Designing a minibinder for a J domain, change by change

The surface in question spans neighboring helices and a connecting loop of a J domain-containing protein from Desulfuromonadia. The binder that covers it has 92 residues and four helices.

Target sequence: MTWNELEKALAIFSLSGPITLGEIKVRHRALIKKYHPDAAAGGENDRIREVNAAFRVLVDYCREFRFSLTREEFLNQHPEERLRQQFADNVVWGKASE

Starting binder: SLLREASRAIGAFLAVDEKADPEKYRRLRREASTAMKRYARRILREIPEGEPEPRRRRQRRAAEEVLTLLETSPDPNLAFNLAMGEFLGAFL

Computed backbone of the complex, before any changes:
């Protein structure tokens, strides 16, 4: 995979900034819906192929993404648990309800 | 035809908003999956392994990929999206 391939896929999907795999799936569905034969006559087949190729690039990027699985990264993504652990460190019995 | 049935099932699936009707969304996804598998299996029966014509070889490979994604993937939600895209690009 090259940056140029990823950049093209992002442009086809009109994606920028941080995104989830769920958002990529939603955008794929919307683009497929736009170009599906029931919505347009014949000539949209090349665009469906282009959209699908871009989707595969984005999925491949996400599948190979390396997550940091540290306690700190987990707590950064789960502020509720960070607060719970802070209260557990500083509380007397009966006050650790959060 | 099986191809028409698969095209209609995909179209029906694409018309449903998951947030508004999550049960219908899941049902139509299953129906589209079934229809795509039926057509893919017909392609594998009709186009033999070792087919000399390049277009028919590509169709056979696409049918194999669709079935692999829908029948063996550990992530059925992602597999459906990939299979749908492969199906539409190869057959419609």
């Amino acid at each position: 995979m090259t940056w140029n391939e990823l950049e093209k896929a992002l442009a086809i999907f009109s994606l920028s900034g941080p995104i989830t795999l769920g958002e990529i799936k939603v955008r794929h569905r919307a683009l497929i819906k736009k170009y599906h034969p029931d919505a347009a006559a014949g000539g949209e087949n090349d665009r469906i192929r282009e959209v699908n190729a871009a989707f595969r690039v984005l999925v491949d990027y996400c599948r190979e993404f390396r997550f940091s699985l540290t306690r700190e990264e987990f707590l950064n993504q789960h502020p509720e648990e960070r607060l719970r652990q802070q209260f557990a460190d500083n509380v007397v019995w009966g006050k650790a309800s959060e | 035809s099986l191809l028409r049935e698969a095209s209609r099932a995909i179209g029906a699936f694409l018309a449903v908003d998951e947030k508004a009707d999550p049960e219908k969304y899941r049902r139509l996804r299953r129906e589209a999956s079934t229809a795509m598998k039926r057509y893919a299996r017909r392609i594998l029966r009709e186009i033999p392994e070792g087919e000399p014509e390049p277009r028919r070889r590509r169709q056979r490979r696409a049918a194999e990929e669709v079935l692999t994604l829908l029948e063996t993937s550990p992530d059925p939600n992602l597999a459906f999206n990939l299979a749908m895209g492969e199906f539409l690009g190869a057959f419609l």

Every structure and binding effect here is a computed estimate, and only experiments could confirm it. Each round changes the template, meaning the best design so far, and is compared with it. The first template is the starting binder, which the modelling cannot place on the target with confidence.

Is F13Y, in the binder's first helix, predicted to strengthen or weaken binding? Neither; predicted binding stays about the same. Tyrosine adds a hydroxyl to the ring, rests against the target's R29 and hydrogen bonds to it through both side chain and backbone. These contacts bring no clear gain, so F13 stays.

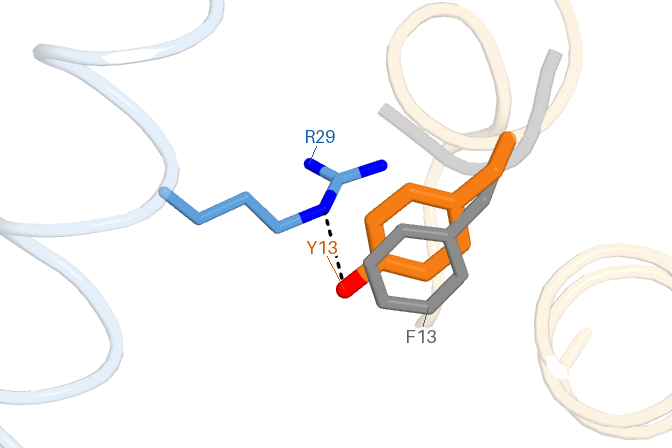
F13Y beside the target's R29, with the old side chain gray, the new one orange and target residues blue. Here and below, any dashes link polar atoms that lie close in one sampled model; a bond that most other predictions lack is treated as absent in the text.

Does G11Y, also in the first helix, make a better binder? No, a worse one by prediction. A large ring where there was no side chain could cause crowding, but neither design has a reliable pose to check that against.

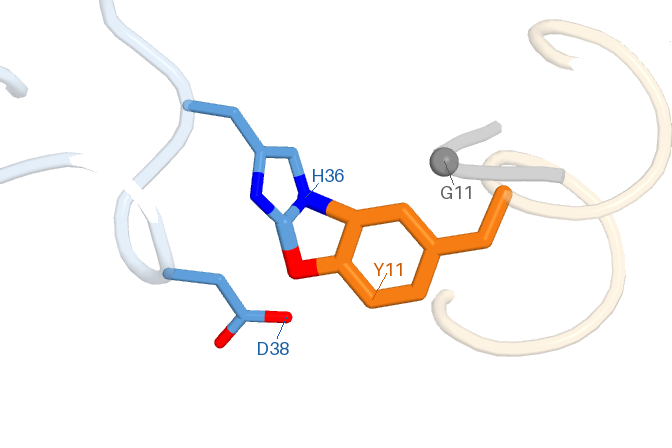
G11Y with the target's H36 and D38.

Are A15K, Y25F, N81Y and L82I together an upgrade or a downgrade? Neither; the prediction is a sideways move. From the binder's fourth helix, Y81 lies against the target's K25, R29 and F55, and I82 against F55. F25 in the second helix meets the target's R29, while K15 in the first only grazes R29 and K33, which share its positive charge. None of the four is kept.

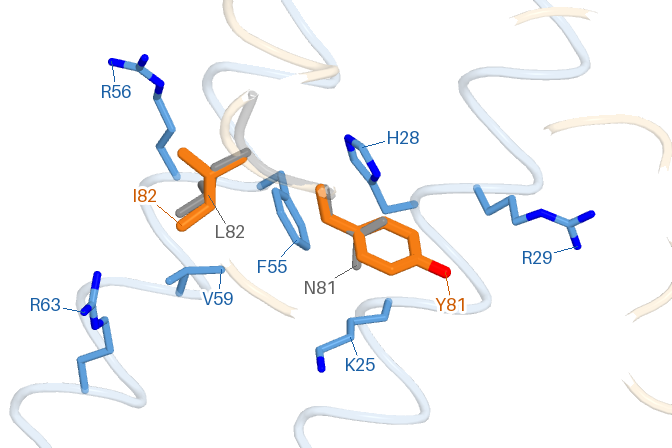
N81Y and L82I with the target's K25, H28, R29, F55, R56, V59 and R63.

Will L78D, E86I, L88I and G89A, all in the fourth helix, let the binder engage the target more strongly? No, less strongly, the model predicts. The set moves a negative charge along the helix and reshapes two nonpolar positions. No convincing pose emerges, and no single change can be blamed.

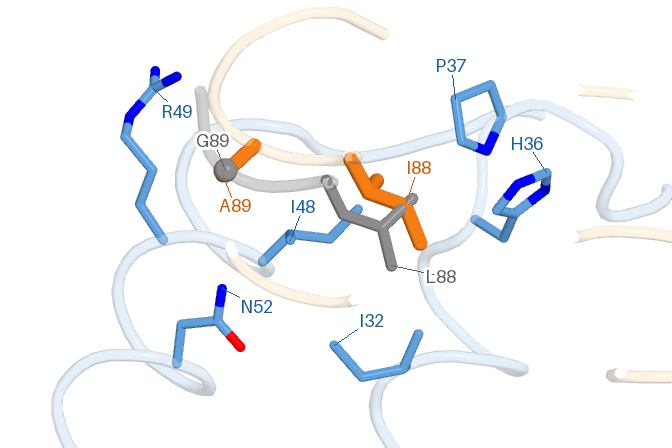
L88I and G89A with the target's I32, H36, P37, I48, R49 and N52.

What is the likely effect of A15E, D21N, E53D and E86I? Likely no real change in predicted binding. The binder's E15 only brushes the target's R49. Its loop residues N21 and D53 make no lasting contact, nor does I86, so the set offers the target little and is dropped.

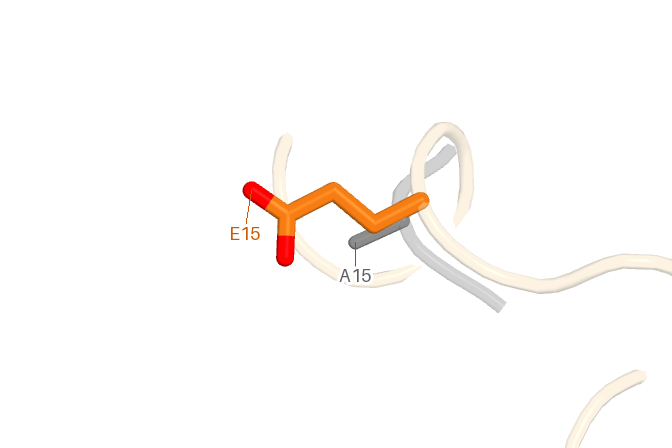
A15E, with the old binder laid onto the new pose and no target residue near enough to draw.

Before L14F goes on an order sheet, does it help or hurt? Predicted binding suffers. This first-helix position stays hydrophobic but gains a larger, rigid ring. With both poses uncertain, contacts cannot explain the loss.

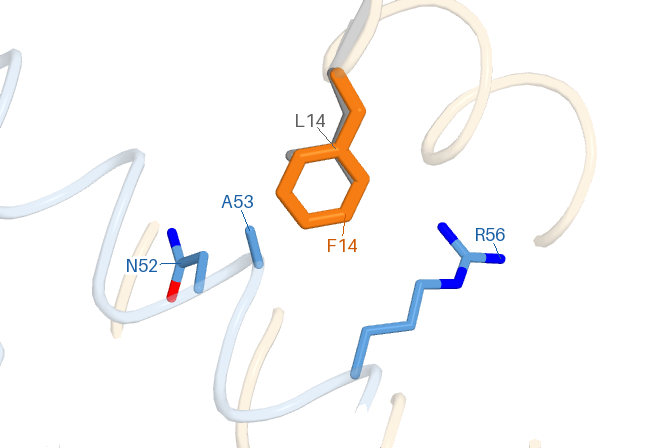
L14F with the target's N52, A53 and R56, the old binder laid onto the new pose.

Is D21E predicted to strengthen or weaken binding? Neither; it comes out about the same. This binder loop residue keeps its charge and grows by one carbon, yet finds no steady partner on the target. The template stands.

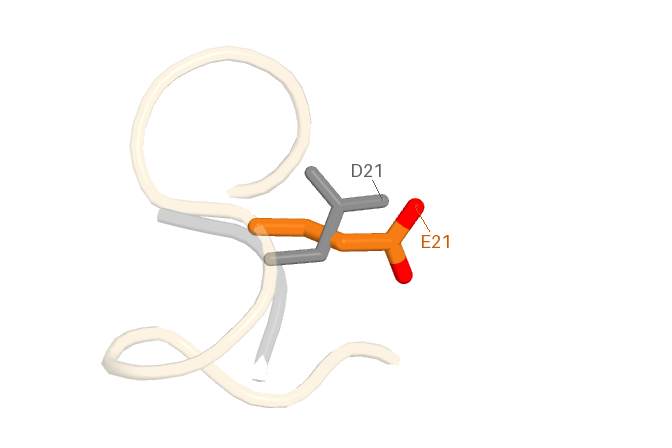
D21E, with no target residue near enough to draw.

Does N81T make a better binder? No, it is predicted to be worse. Threonine branches next to the backbone and suits helices rather poorly, but there is no dependable pose to show whether that matters in this fourth helix.

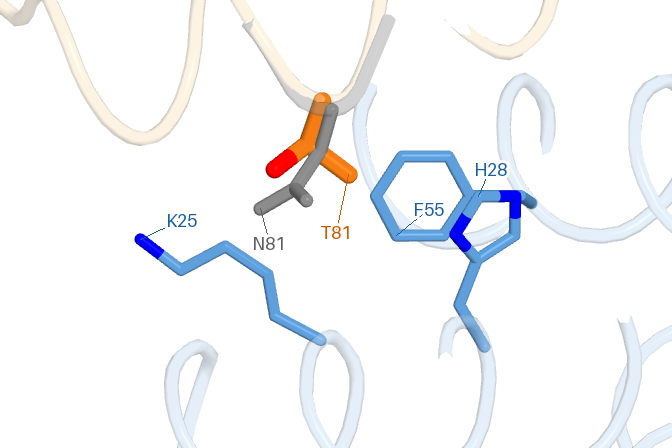
N81T with the target's K25, H28 and F55.

Is N81R, at the same position, an upgrade or a downgrade? A predicted downgrade. Tyrosine here lay against the target's K25 and R29, so an added positive charge might be repelled. That is only an inference, since this variant's placement is also uncertain.

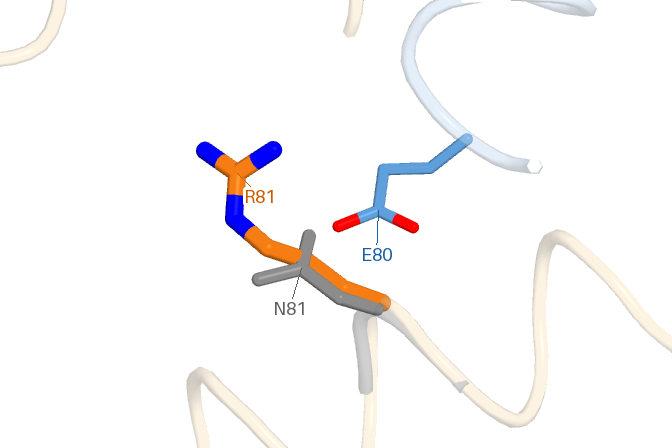
N81R with the target's E80, the old binder laid onto the new pose.

Will M84V let the binder engage more strongly? No, about as strongly in the prediction. A flexible hydrophobic side chain in the fourth helix becomes a short, branched one, and the pose remains unresolved. M84 stays.

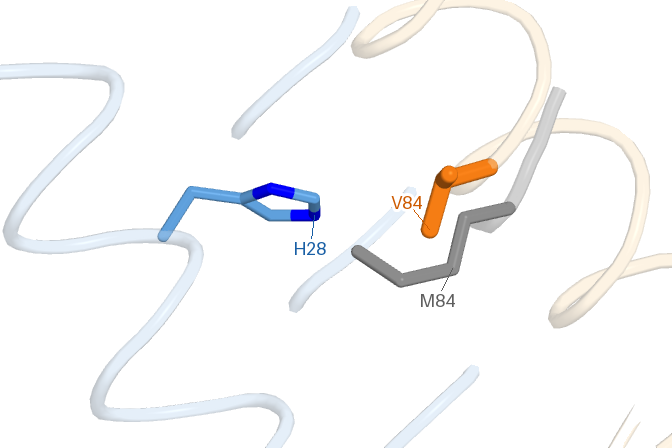
M84V with the target's H28.

What is the likely effect of N81G? Likely no real change in computed binding. With no side chain, the binder's G81 makes only glancing contact with the target's H28, N52 and F55. Asparagine appears to contribute little here, though it remains in the template.

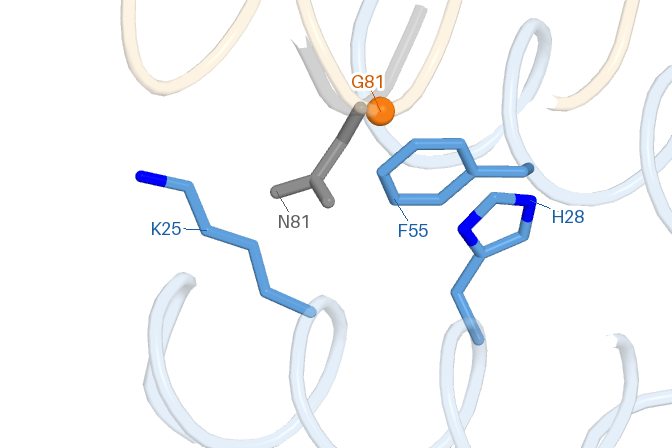
N81G with the target's K25, H28 and F55.

Before ordering N77D, should we expect help or harm? It is predicted to help. Where the template had no trustworthy pose, the binder's D77, at the start of the fourth helix, forms a salt bridge with the target's K25. Aspartate has nearly the shape of asparagine, so the negative charge probably makes the difference. This becomes the template.

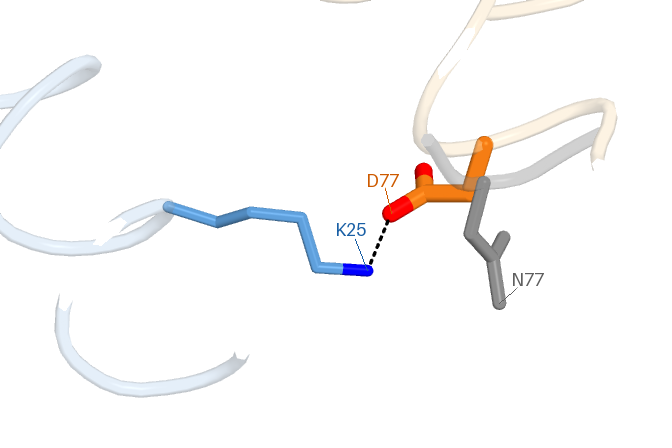
N77D with the target's K25.

Is A90V, near the end of the fourth helix, predicted to strengthen or weaken binding? Neither; it stays about level. Alanine skims the target's G43 and E44, and valine loses even that. The binder's E18, Y25 and D77 gain contacts with the target's R29, while its L14 and L88 lose some of theirs. The shifts seem to cancel, and A90 stays.

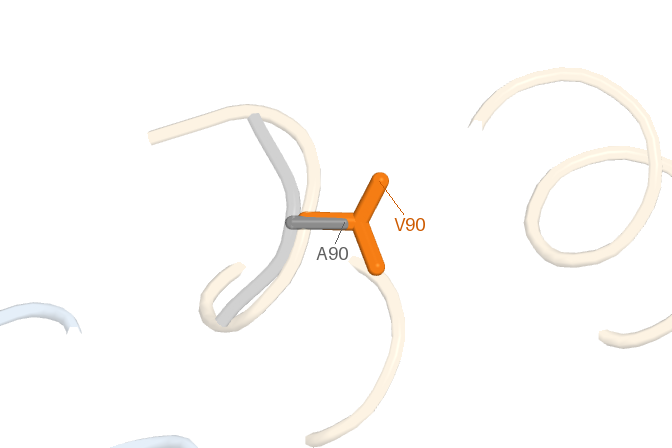
A90V, with no target residue near enough to draw.

Do F13R, R58E, L82N and L92F make a better binder? No, a far worse one by prediction, with no reliable pose left. In the template, F13 rests on the target's R29, R58 pairs with its E44, L82 covers its F55 and R56, and the terminal L92 holds its loop at H36, A39 and G43. The set puts like charges at the first two contacts and a polar group at the third. Any of these could cost binding, but this round cannot separate them.

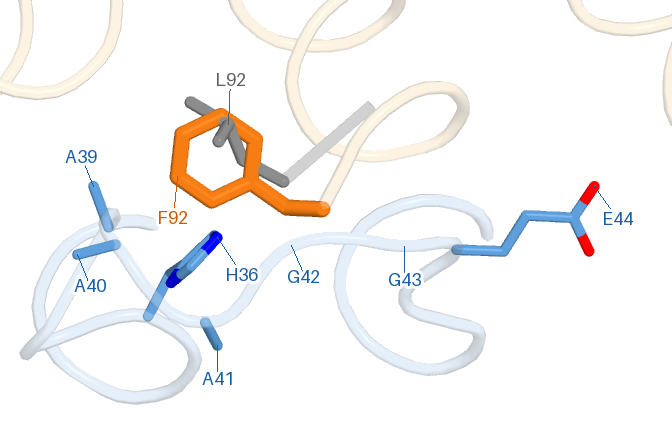
L92F with the target's H36, A39, A40, A41, G42, G43 and E44, the variant laid onto the earlier design's pose.

Are L14E, E65D, D77N and L92F an upgrade or a downgrade? A predicted downgrade, and the binder adopts a different pose. Its L14 lay against the target's R29, I32 and K33, whereas E14 pairs with R56. The shorter D65, in the third helix, loses the salt bridge to the target's R56, and neutral N77 loses the one to K25. F92 leaves the target's loop for a backbone hydrogen bond to K25. One new charge pair apparently cannot make up for all this.

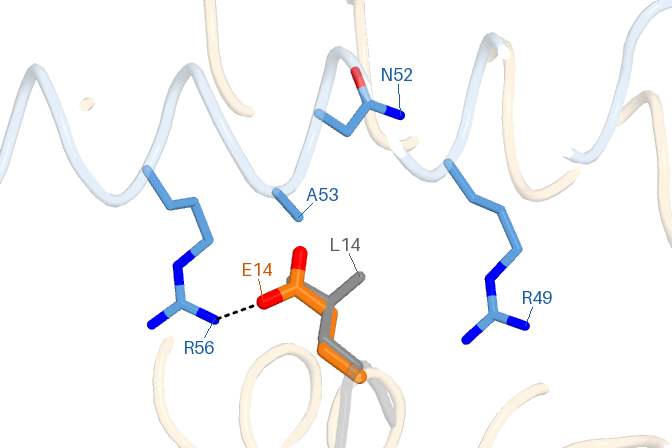
L14E with the target's R49, N52, A53 and R56, the old binder laid onto the new pose.

Will R58E alone let the binder engage more strongly? No, about as strongly, according to the model. This third-helix position loses its salt bridge to the target's E44, while the binder's E18, Y25 and D77 pick up contacts with the target's R29. The bridge looks dispensable, so this change alone does not account for the earlier large loss. R58 stays.

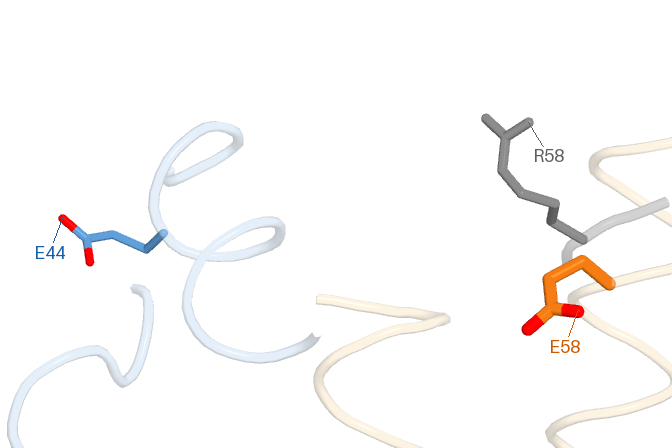
R58E with the target's E44.

What is the likely effect of L88K, in the fourth helix? Likely a loss in predicted binding. Leucine sits against the target's I32 and H36. Lysine keeps both contacts, reaches I48 and hydrogen bonds to the backbone of I32, but the binder's L14 and G89 lose backbone hydrogen bonds to the target's K33 and R49. Placing a charge in this largely nonpolar spot may cost more than the new contacts repay.

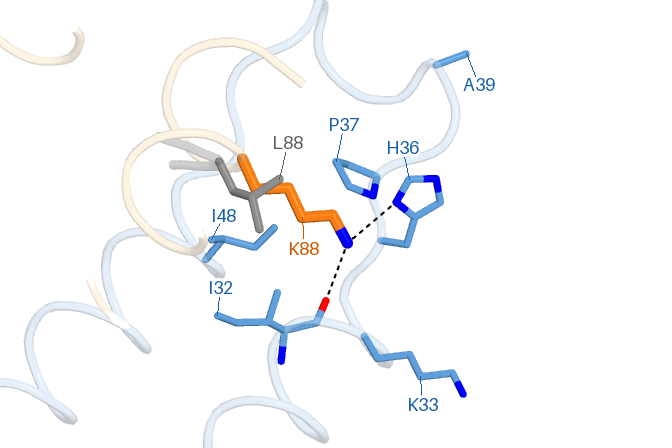
L88K with the target's I32, K33, H36, P37, A39 and I48.

Before P76E is ordered, does it help or hurt? It helps, the prediction says. Proline, in the loop before the binder's fourth helix, has no steady target contact, whereas glutamate forms a salt bridge with the target's R63. The binder's L82 also gains a backbone hydrogen bond to the target's N52, as G89 loses its bond to R49. The new charge pair is the likeliest reason for the gain, and E76 joins D77 in the template.

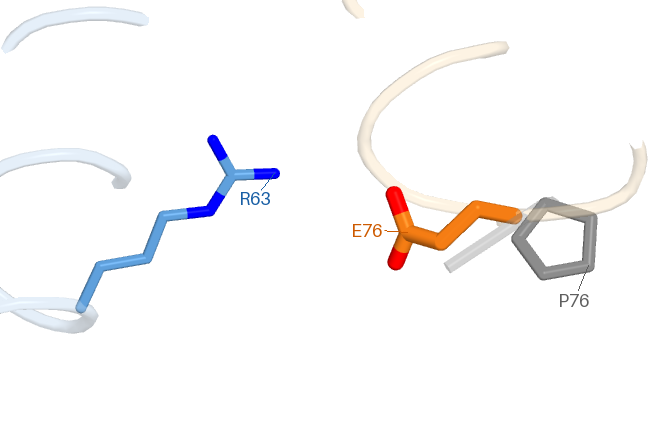
P76E with the target's R63.

Are L14I, A15D, N81L and L92Q predicted to strengthen or weaken binding? They are predicted to strengthen it. The binder's A15 scarcely reached the target's R29, but D15 forms a salt bridge with K33. Its N81 touched the target's F55, and L81 extends that contact to K25 and R29, whose long carbon stems suit a hydrophobic neighbor. I14 nestles against the target's R29, I32 and K33, though without leucine's backbone hydrogen bonds, and Q92 preserves the backbone bond to G43. All four are kept, and none can be credited alone.

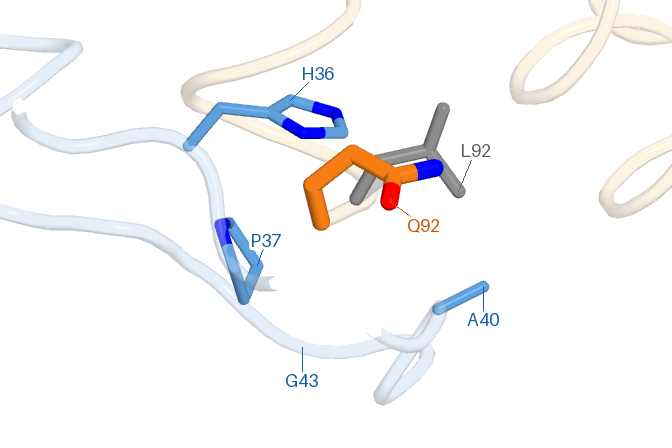
L92Q with the target's H36, P37, A40 and G43.

The best design therefore carries L14I, A15D, P76E, N77D, N81L and L92Q. It is predicted to bind far better than the starting binder, with a confidently modelled interface.

Final binder: SLLREASRAIGAFIDVDEKADPEKYRRLRREASTAMKRYARRILREIPEGEPEPRRRRQRRAAEEVLTLLETSPDEDLAFLLAMGEFLGAFQ

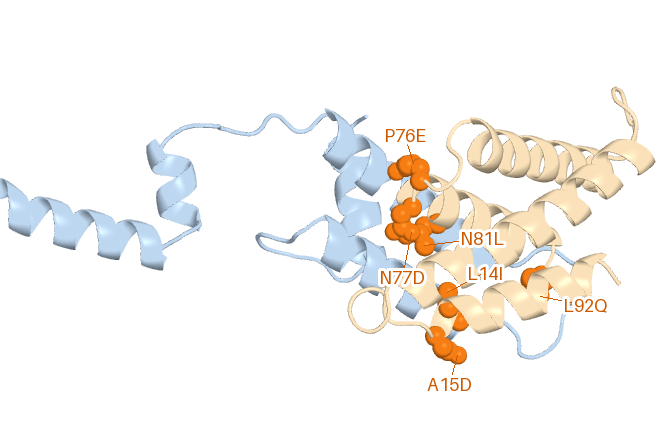
The final complex, with the target pale blue, the binder pale orange and side chains that differ from the start as orange spheres.

The predictions favor acidic side chains facing this target's positive charges. The strongest evidence is for the binder's D77 against the target's K25 and E76 against R63, each a gain by itself. The binder's D15 pairs with the target's K33, and its E65 and E86 with R56, though these are not tested singly.

Between those charges, the models favor hydrophobic side chains. The binder's F13 and I14 cover the area around the target's R29, its L78 meets L21, K25 and V59, its L81 and L82 share F55, and its L88 lies on H36 and I48. At the binder's tail, G89 and Q92 hold the target's N45 and G43 backbone to backbone.

The predictions argue against positive charge at binder positions 81 and 88, threonine at 81, and bulky rings at 11 and 14. Changes at 21, 58, 84 and 90 make little predicted difference, and extra contacts alone do not ensure a better design.